The starting design is an 84-residue minibinder directed at the UPF0237 protein E7317_01275 from Clostridia, of which the sequence used here may be one domain.

Target: MNEQKKAVVSILGADRKGIIAAVTRVLYEYDVNILDISQTIVSGLFSMILIADISSEHCVFEELKNSLTALGEKLNVQIRIQRSEIFEAMHQI

Starting design: SGALVDLEPFRDDDSGELKMQMMIGVAEPDGSEEFYEAEYLITDEGVQRLKDLAAEALRDLPEVRERAARRIERLARIAREKFQ

Folding the sequences together gives this model.
Amino acid sequence: MNEQKKAVVSILGADRKGIIAAVTRVLYEYDVNILDISQTIVSGLFSMILIADISSEHCVFEELKNSLTALGEKLNVQIRIQRSEIFEAMHQI
Amino acid sequence: SGALVDLEPFRDDDSGELKMQMMIGVAEPDGSEEFYEAEYLITDEGVQRLKDLAAEALRDLPEVRERAARRIERLARIAREKFQ
Repeated sequence: MNEQKKAVVSILGADRKGIIAAVTRVLYEYDVNILDISQTIVSGLFSMILIADISSEHCVFEELKNSLTALGEKLNVQIRIQRSEIFEAMHQI
Repeated sequence: SGALVDLEPFRDDDSGELKMQMMIGVAEPDGSEEFYEAEYLITDEGVQRLKDLAAEALRDLPEVRERAARRIERLARIAREKFQ
């Protein structure tokens, strides 16, 4: 029944140029479509929540997860991705 | 000074158990930034460990600390009620 696969990408770190571009490049490499973005900046801190469609057969979730984690290490920001079924139910207002 | 707190309940792919990921960023008055990350099972013990780390990270921001503790408890309760 529920055929579309979604994930939440969470980013938190010091606000700096190029974080969004770098994350979206990785998502593009895995044929991931971005469905929604929410961002907050507080006192030079940056947070972004991104809803992604990971349904593509070219998207191997574990590889995407490892690539986003490695990107976070390279950029010195925290990047995590989780499958979204729980997030959507809990963050709908 | 300020802080950002990100809380994400999820089902662990390997164990199938409910966990909560927490990420905290704090901008200190001296201009430095501190970052905290934790992931615990959504059990009474795991919730307490999340709250303890958040209390330490947000020690200088008591209103943010109080709100974070309430969010941790609320999200944990909802996750256990709907997905366990």

Three binder strands lie against the target's strands and neighbouring loops, while the binder's second helix meets target Ile86, Ala89 and Met90 near the C-terminus. Every structure and binding outcome described here is computed rather than measured. Each mutant introduces substitutions into the best binder so far, called the working design, and replaces it only if predicted to bind better.

## Phe35→Ile

Binder Phe35, on the third strand, covers target Leu12, Gly13, Ala14 and Leu45. The predicted effect of Phe35→Ile is to weaken binding. Isoleucine reaches only Leu12 and Gly13, suggesting that this patch needs the breadth of the ring.

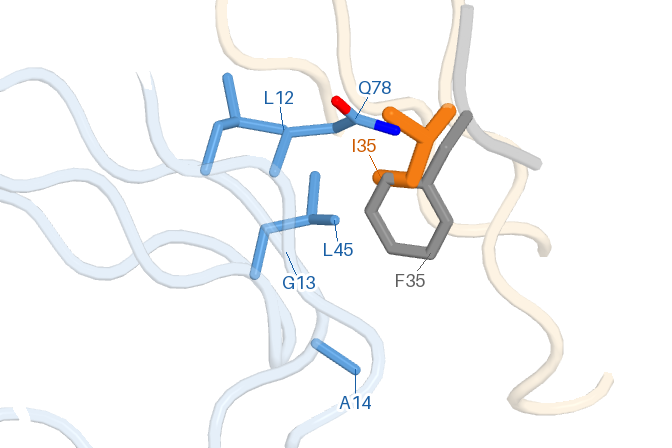
Phe35→Ile beside target Leu12, Gly13, Ala14 and Leu45, with the old side chain gray, the new one orange and target residues blue. Each close-up shows one of several predicted models, with close polar atoms joined by dashes; the text follows the consensus of the predictions, so the two can differ.

## Asp6→Gln/Phe83→Tyr

Binder Asp6, on the first strand, hydrogen-bonds to target Ser10, and Phe83, on the second helix, touches target Ile86 and Ala89. With Asp6→Gln/Phe83→Tyr, the working design is expected to be roughly matched. Glutamine bonds to target Ser47 and the Ile11 backbone and touches Ile49, while tyrosine adds a bond to the target's Glu85 backbone. The new bonds may only repay the cost of removing polar groups from water.

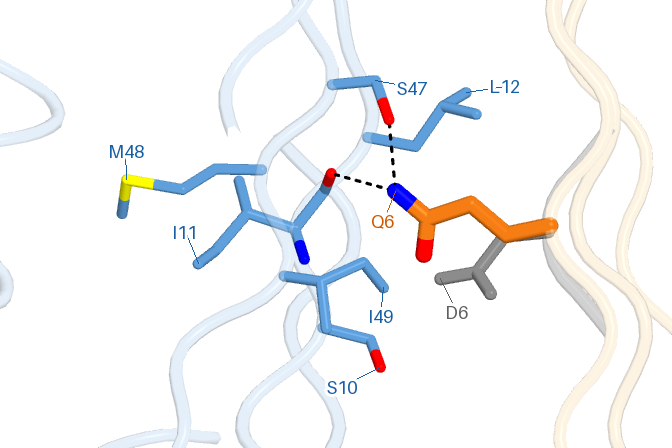
Asp6→Gln with target Ser10, Ile11, Ser47 and Ile49.

## Leu7→Val/Glu33→Ala

Binder Leu7 has no stable target contact, whereas Glu33, on the third strand, rests against target Ala14 and Leu45. For the Leu7→Val/Glu33→Ala mutant, predicted affinity declines. Alanine only grazes Leu45, valine finds no partner, and binder Glu8 leaves target Val8. Lost packing is a plausible cause, though either substitution could be responsible.

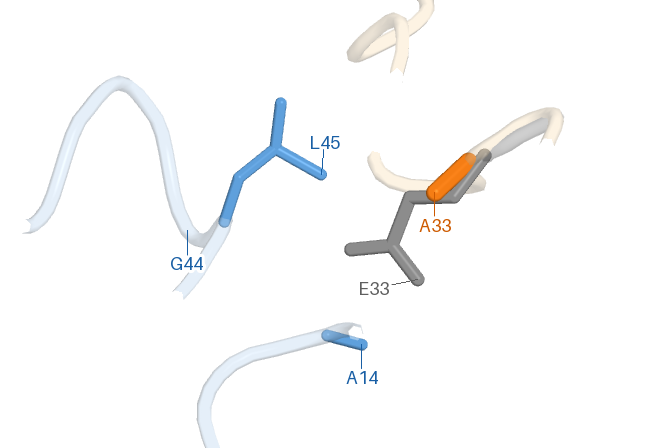
Glu33→Ala near target Ala14, Gly44 and Leu45.

## Met23→Ala

Binder Met23, on the second strand, lies across target Ser10, Leu12 and Gln78. Met23→Ala is predicted to give the target a looser partner. Alanine scarcely reaches Leu12 and Gln78, and contacts with target Ala14 and Met90 lapse elsewhere, although binder Leu4 gains one with Leu12. A methyl group seems too small to fill this space.

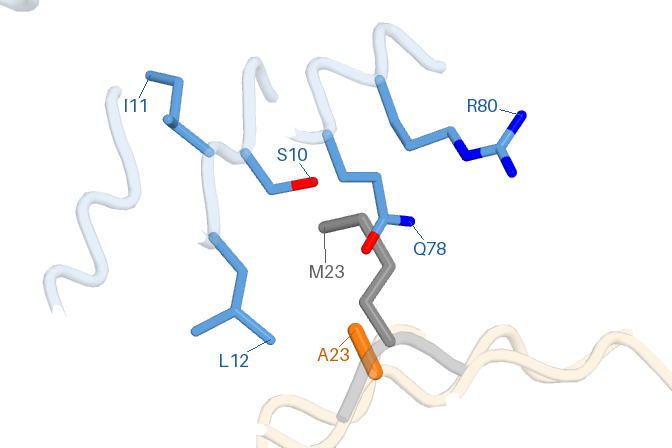
Met23→Ala opposite target Ser10, Leu12 and Gln78.

## Leu75→Gln

Binder Leu75, on the second helix, sits against target Met90. Carrying Leu75→Gln, the binder is expected to attach less firmly. Glutamine still touches Met90, and binder Glu37 gains packing against target Arg80, so no lost contact explains the result. An amide may simply be a poorer neighbour for nonpolar methionine.

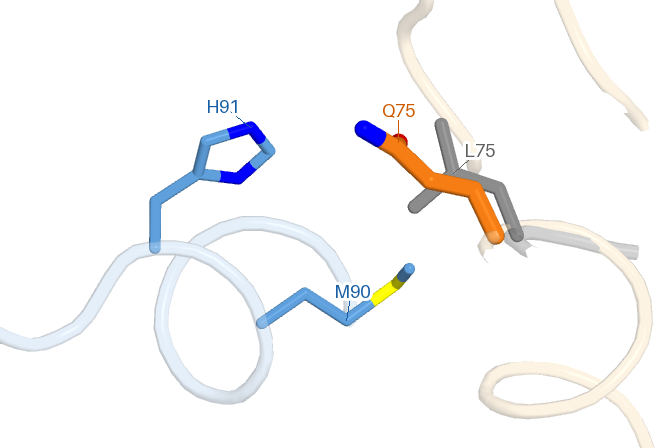
Leu75→Gln beside target Met90 and His91.

## Phe83→Tyr

Phe83→Tyr alone adds a hydroxyl to the binder ring that touches target Ile86 and Ala89. Its computed effect is to leave binding much as it is. Tyrosine keeps Ile86 and exchanges Ala89 for packing and a backbone hydrogen bond at target Glu85, apparently an even trade.

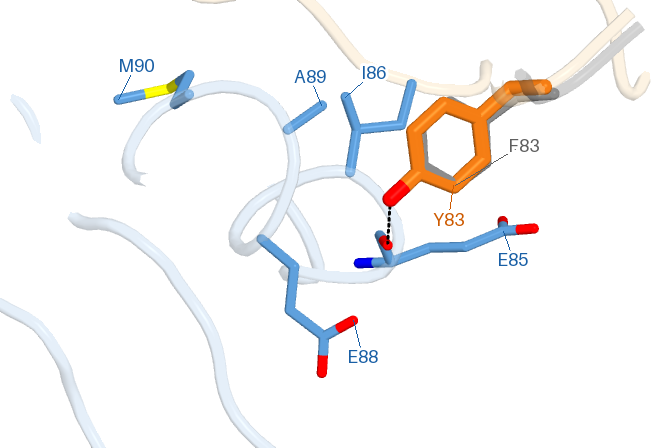
Phe83→Tyr with target Glu85, Ile86 and Ala89.

## Ser1→Trp/Asp13→Glu

In the binder's loops, Ser1 brushes target Ser43, and Asp13 forms a salt bridge with target Arg83 near the like-charged Glu62. Against Ser1→Trp/Asp13→Glu, the working design is predicted to be by far the better binder. The mutant cannot be placed reliably on the target, so contacts offer no explanation.

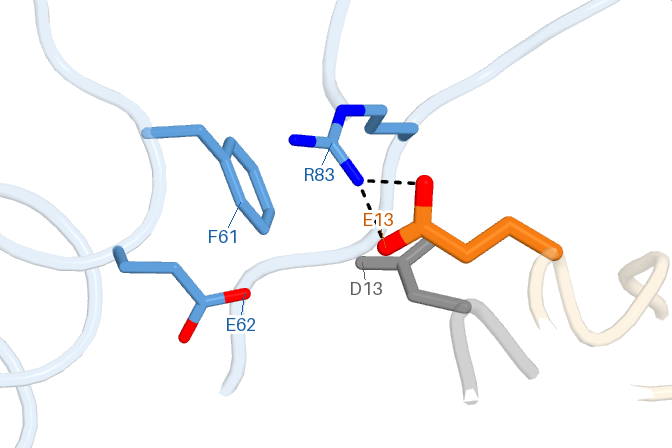
Asp13→Glu with target Phe61, Glu62 and Arg83.

## Asp6→Gln/Glu33→Asp

Binder Asp6 bonds to target Ser10, and binder Glu33 touches target Ala14 and Leu45. For Asp6→Gln/Glu33→Asp, modelled affinity holds about steady. Glutamine again bonds to target Ile11 and Ser47, here also touching Leu12, while the shorter aspartate keeps only Leu45. The changes may offset each other, or both may matter little.

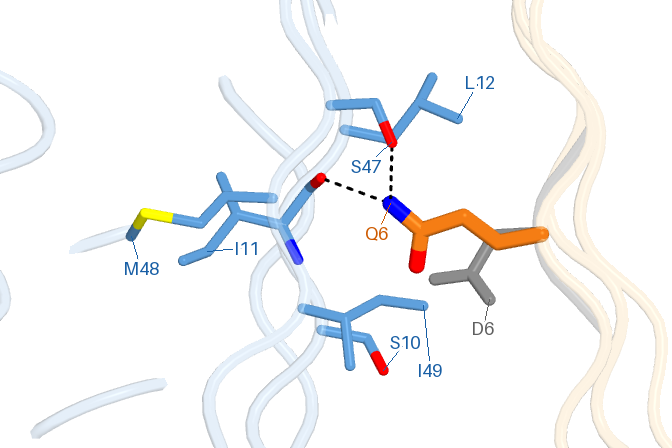
Asp6→Gln near target Ser10, Ile11, Leu12 and Ser47.

## Asp6→Asn/Leu61→Phe

Asp6→Asn/Leu61→Phe neutralises the binder's partner for target Ser10 and enlarges a loop residue with no lasting target contact. The target is predicted to find this mutant a tighter partner, and it becomes the working design.

Asparagine bonds to target Ser47 and the Ile11 backbone and touches Ile49, while phenylalanine stays out of contact. Elsewhere, binder Met23 reaches target Arg80, and a contact with target Ala14 and a bond to Gln78 disappear. An amide can both donate and accept hydrogen bonds, but glutamine makes the same bonds without evident benefit. The shorter asparagine may be less costly to hold in place, or Phe61 may help indirectly through the binder's fold.

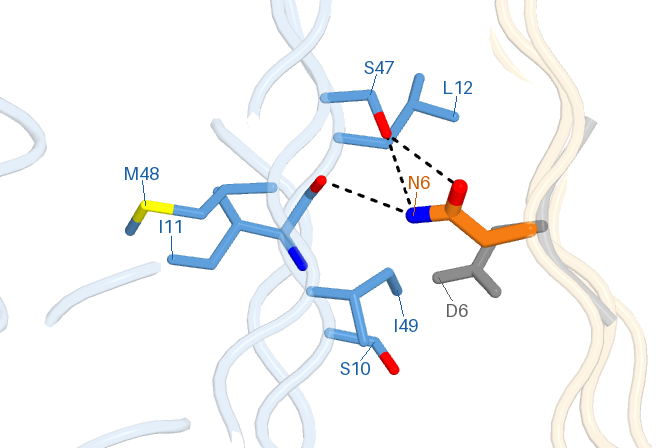
Asp6→Asn among target Ser10, Ile11, Ser47 and Ile49.

## Phe10→Leu

Binder Phe10, on the first strand, leans on target Gln82. With Phe10→Leu, the binder is predicted to attach far less firmly. Leucine retains that contact, and only the one between binder Met23 and target Arg80 is lost, which hardly accounts for so large a drop. The flat ring may fit the glutamine better or brace the binder's strands.

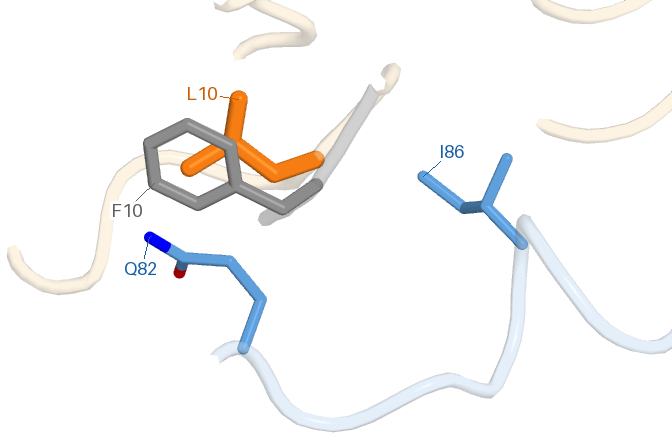
Phe10→Leu beside target Gln82 and Ile86.

## Glu8→Val

Binder Glu8, also on the first strand, touches the target's nonpolar Val8. What Glu8→Val does in the prediction is strengthen binding, and it joins the working design. The new valine contacts both Val8 and Met90 of the target. Binder Asn6 gains a bond to target Ser10 and the binder's Pro9 backbone one to target Ser84, although binder Ile78 leaves Met90. Valine probably helps by removing a charge from a hydrophobic patch and by favouring strand geometry.

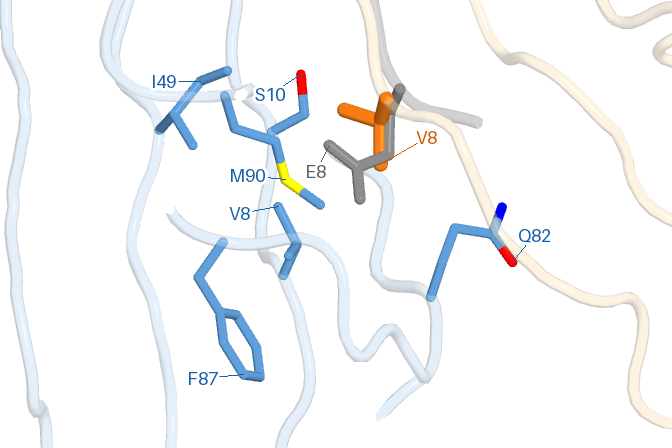
Glu8→Val facing target Val8, Ile49, Gln82 and Met90.

## Asn6→His/Phe83→Val

Binder Asn6 now bonds to target Ser10, Ile11 and Ser47, and binder Phe83 touches target Ile86. Set against Asn6→His/Phe83→Val, the working design is expected to remain the better binder. Of those bonds, histidine keeps only the one to Ser47. Valine loses steady contact, and neighbouring binder Lys82 releases target Glu85. A rigid ring ill suited to the polar site, a shortened helix side chain, or both could explain the decline.

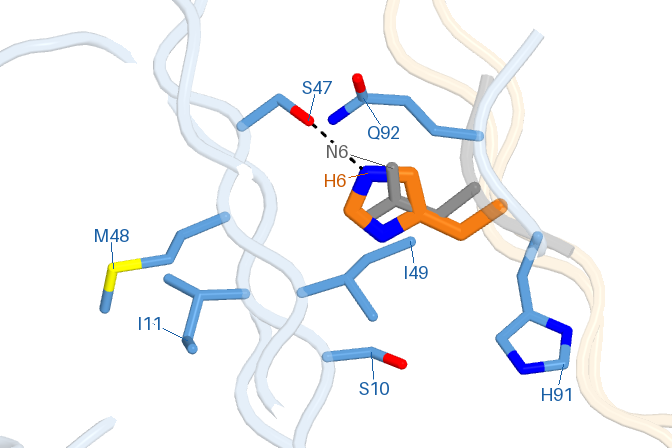
Asn6→His with target Ser10, Ile11, Ser47 and Ile49.

## Met23→Gln/Glu33→Gln/Phe83→Tyr

Binder Met23 spans target Ser10, Leu12, Gln78 and Arg80, while binder Glu33 and Phe83 touch target Leu45 and Ile86 respectively. For Met23→Gln/Glu33→Gln/Phe83→Tyr, predicted affinity improves, and all three substitutions are carried forward.

Gln23 keeps most of methionine's packing and bonds to both the side chain and backbone of target Ser10, which binder Asn6 gives up. Gln33 bonds to the target's Gly44 backbone, Tyr83 stays on Ile86, and the backbone of binder Tyr36 gains a bond to target Gln78. Since tyrosine alone makes little difference in the starting design, the glutamines are the likelier contributors, though neither is tested alone.

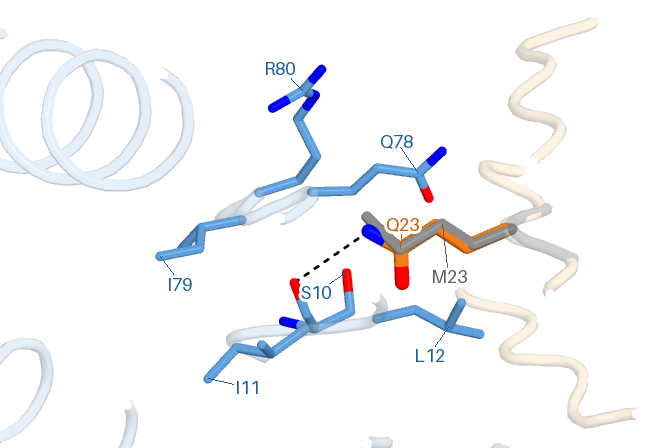
Met23→Gln opposite target Ser10, Leu12, Gln78 and Arg80.

## Asp13→Glu

Asp13→Glu lengthens the binder acid that pairs with target Arg83 near Glu62. The target is expected to find it an essentially unchanged partner. Glutamate keeps the salt bridge and no longer lies close to Glu62, so that repulsion seems minor. This tolerance points to Trp1 as the trouble in Ser1→Trp/Asp13→Glu, although the background differs.

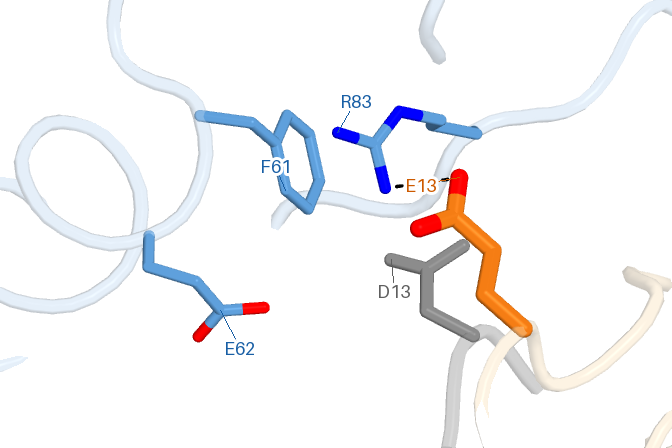
Asp13→Glu near target Glu62 and Arg83.

## Gln23→Leu/Arg74→Ala

Binder Gln23 bonds to target Ser10, and Arg74, on the second helix, forms a salt bridge with target Glu88. Carrying Gln23→Leu/Arg74→Ala, the binder is predicted to attach about as firmly. Both polar interactions vanish, but leucine still covers target Ser10, Leu12 and Gln78, and binder Asn6 recovers its bond to Ser10. Taken with Met23→Ala, this suggests that filling position 23 matters more than hydrogen bonding from it.

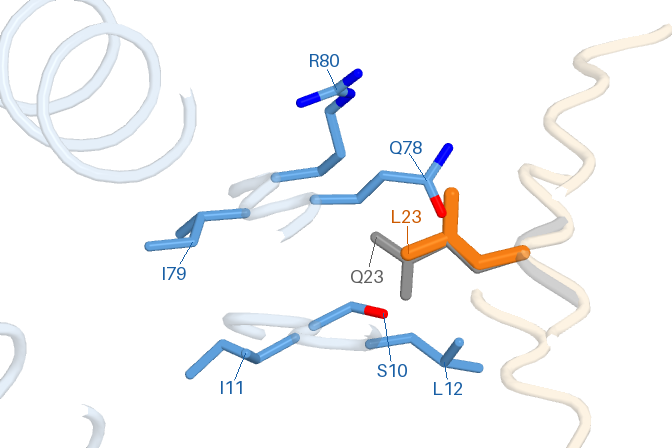
Gln23→Leu against target Ser10, Leu12 and Gln78.

## Gln21→Thr/Tyr36→Asn/Glu37→Asp

Binder Gln21 skims target Arg80 and Gln82, the binder's Tyr36 backbone bonds to target Gln78, and binder Glu37 pairs with Arg80. The modelled effect of Gln21→Thr/Tyr36→Asn/Glu37→Asp is to leave binding about as it is. Threonine remains marginal, and both the backbone bond and the salt bridge survive, which probably explains the tolerance.

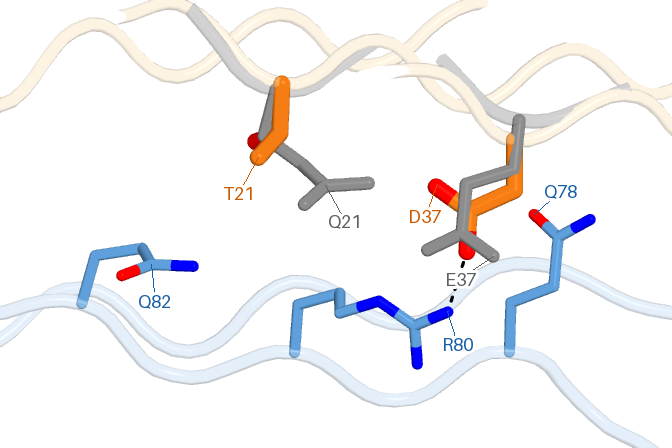
Glu37→Asp and Gln21→Thr with target Gln78, Arg80 and Gln82.

## Leu4→Phe/Arg71→Leu

Binder Leu4, on the first strand, nestles against target Val42, Leu45 and Ser47, and Arg71, on the second helix, touches target Ile93. Compared with Leu4→Phe/Arg71→Leu, the working design is predicted to be much the better binder.

Phenylalanine additionally reaches target Leu12, Thr40 and His91, and leucine meets target Glu88 and Met90. The target's tail forms new backbone bonds with the binder, but its Ile93 contacts disappear, as does the bond from binder Asn6 to target Ile11. The larger ring may displace the first strand, or Leu71 may redirect the tail. Added contacts evidently need not mean a better fit.

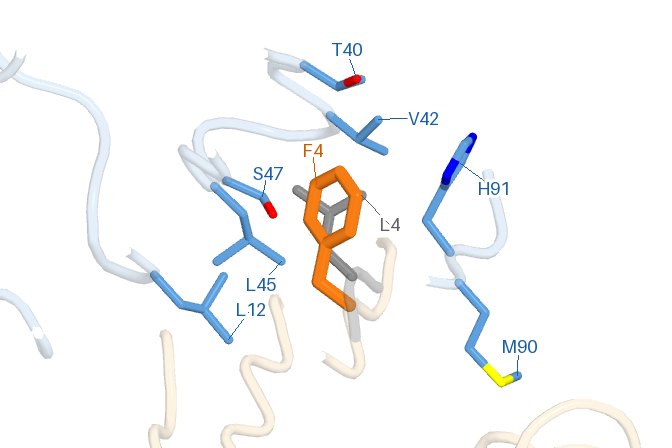
Leu4→Phe among target Leu12, Thr40, Val42, Leu45, Ser47 and His91.

## The resulting design

The best design carries Asp6→Asn/Glu8→Val/Met23→Gln/Glu33→Gln/Leu61→Phe/Phe83→Tyr. It is predicted to bind far better than the starting design, with a confidently modelled interface.

Final design: SGALVNLVPFRDDDSGELKMQMQIGVAEPDGSQEFYEAEYLITDEGVQRLKDLAAEALRDFPEVRERAARRIERLARIAREKYQ

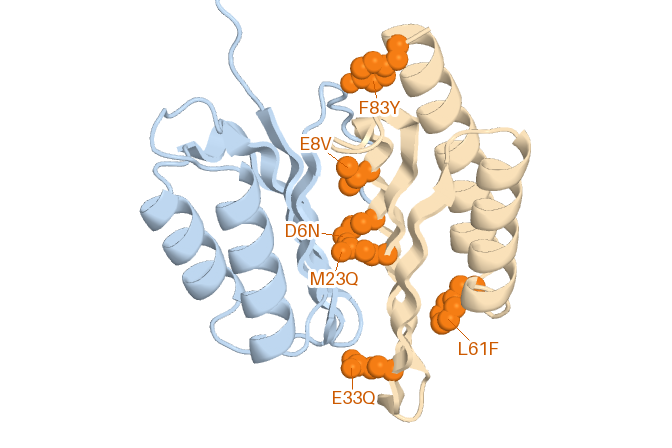
The final complex, with the target pale blue, the binder pale orange and side chains that differ from the start as orange spheres.

Against this target, the predictions favour well-fitted nonpolar side chains on the binder: phenylalanine at 10 against target Gln82 and at 35 over target Leu12 to Ala14, valine at 8 against target Val8, and leucine at 75 beside the target's tail. Position 23 needs enough bulk to cover target Ser10, Leu12 and Gln78, which methionine, glutamine and leucine all supply. Among polar groups they favour asparagine at 6 and glutamine at 33, both bonding to the target's backbone, although that evidence comes from combined substitutions. Either acid serves at 13 and 37, opposite target Arg83 and Arg80, and either phenylalanine or tyrosine at 83.

The predictions argue against smaller aliphatic residues at binder positions 10 and 35, alanine at 23, glutamate at 8 and glutamine at 75. Less certainly, because each is tested only in a pair, they disfavour Trp1, Phe4 with Leu71, His6 with Val83, and Val7 with Ala33 in the binder.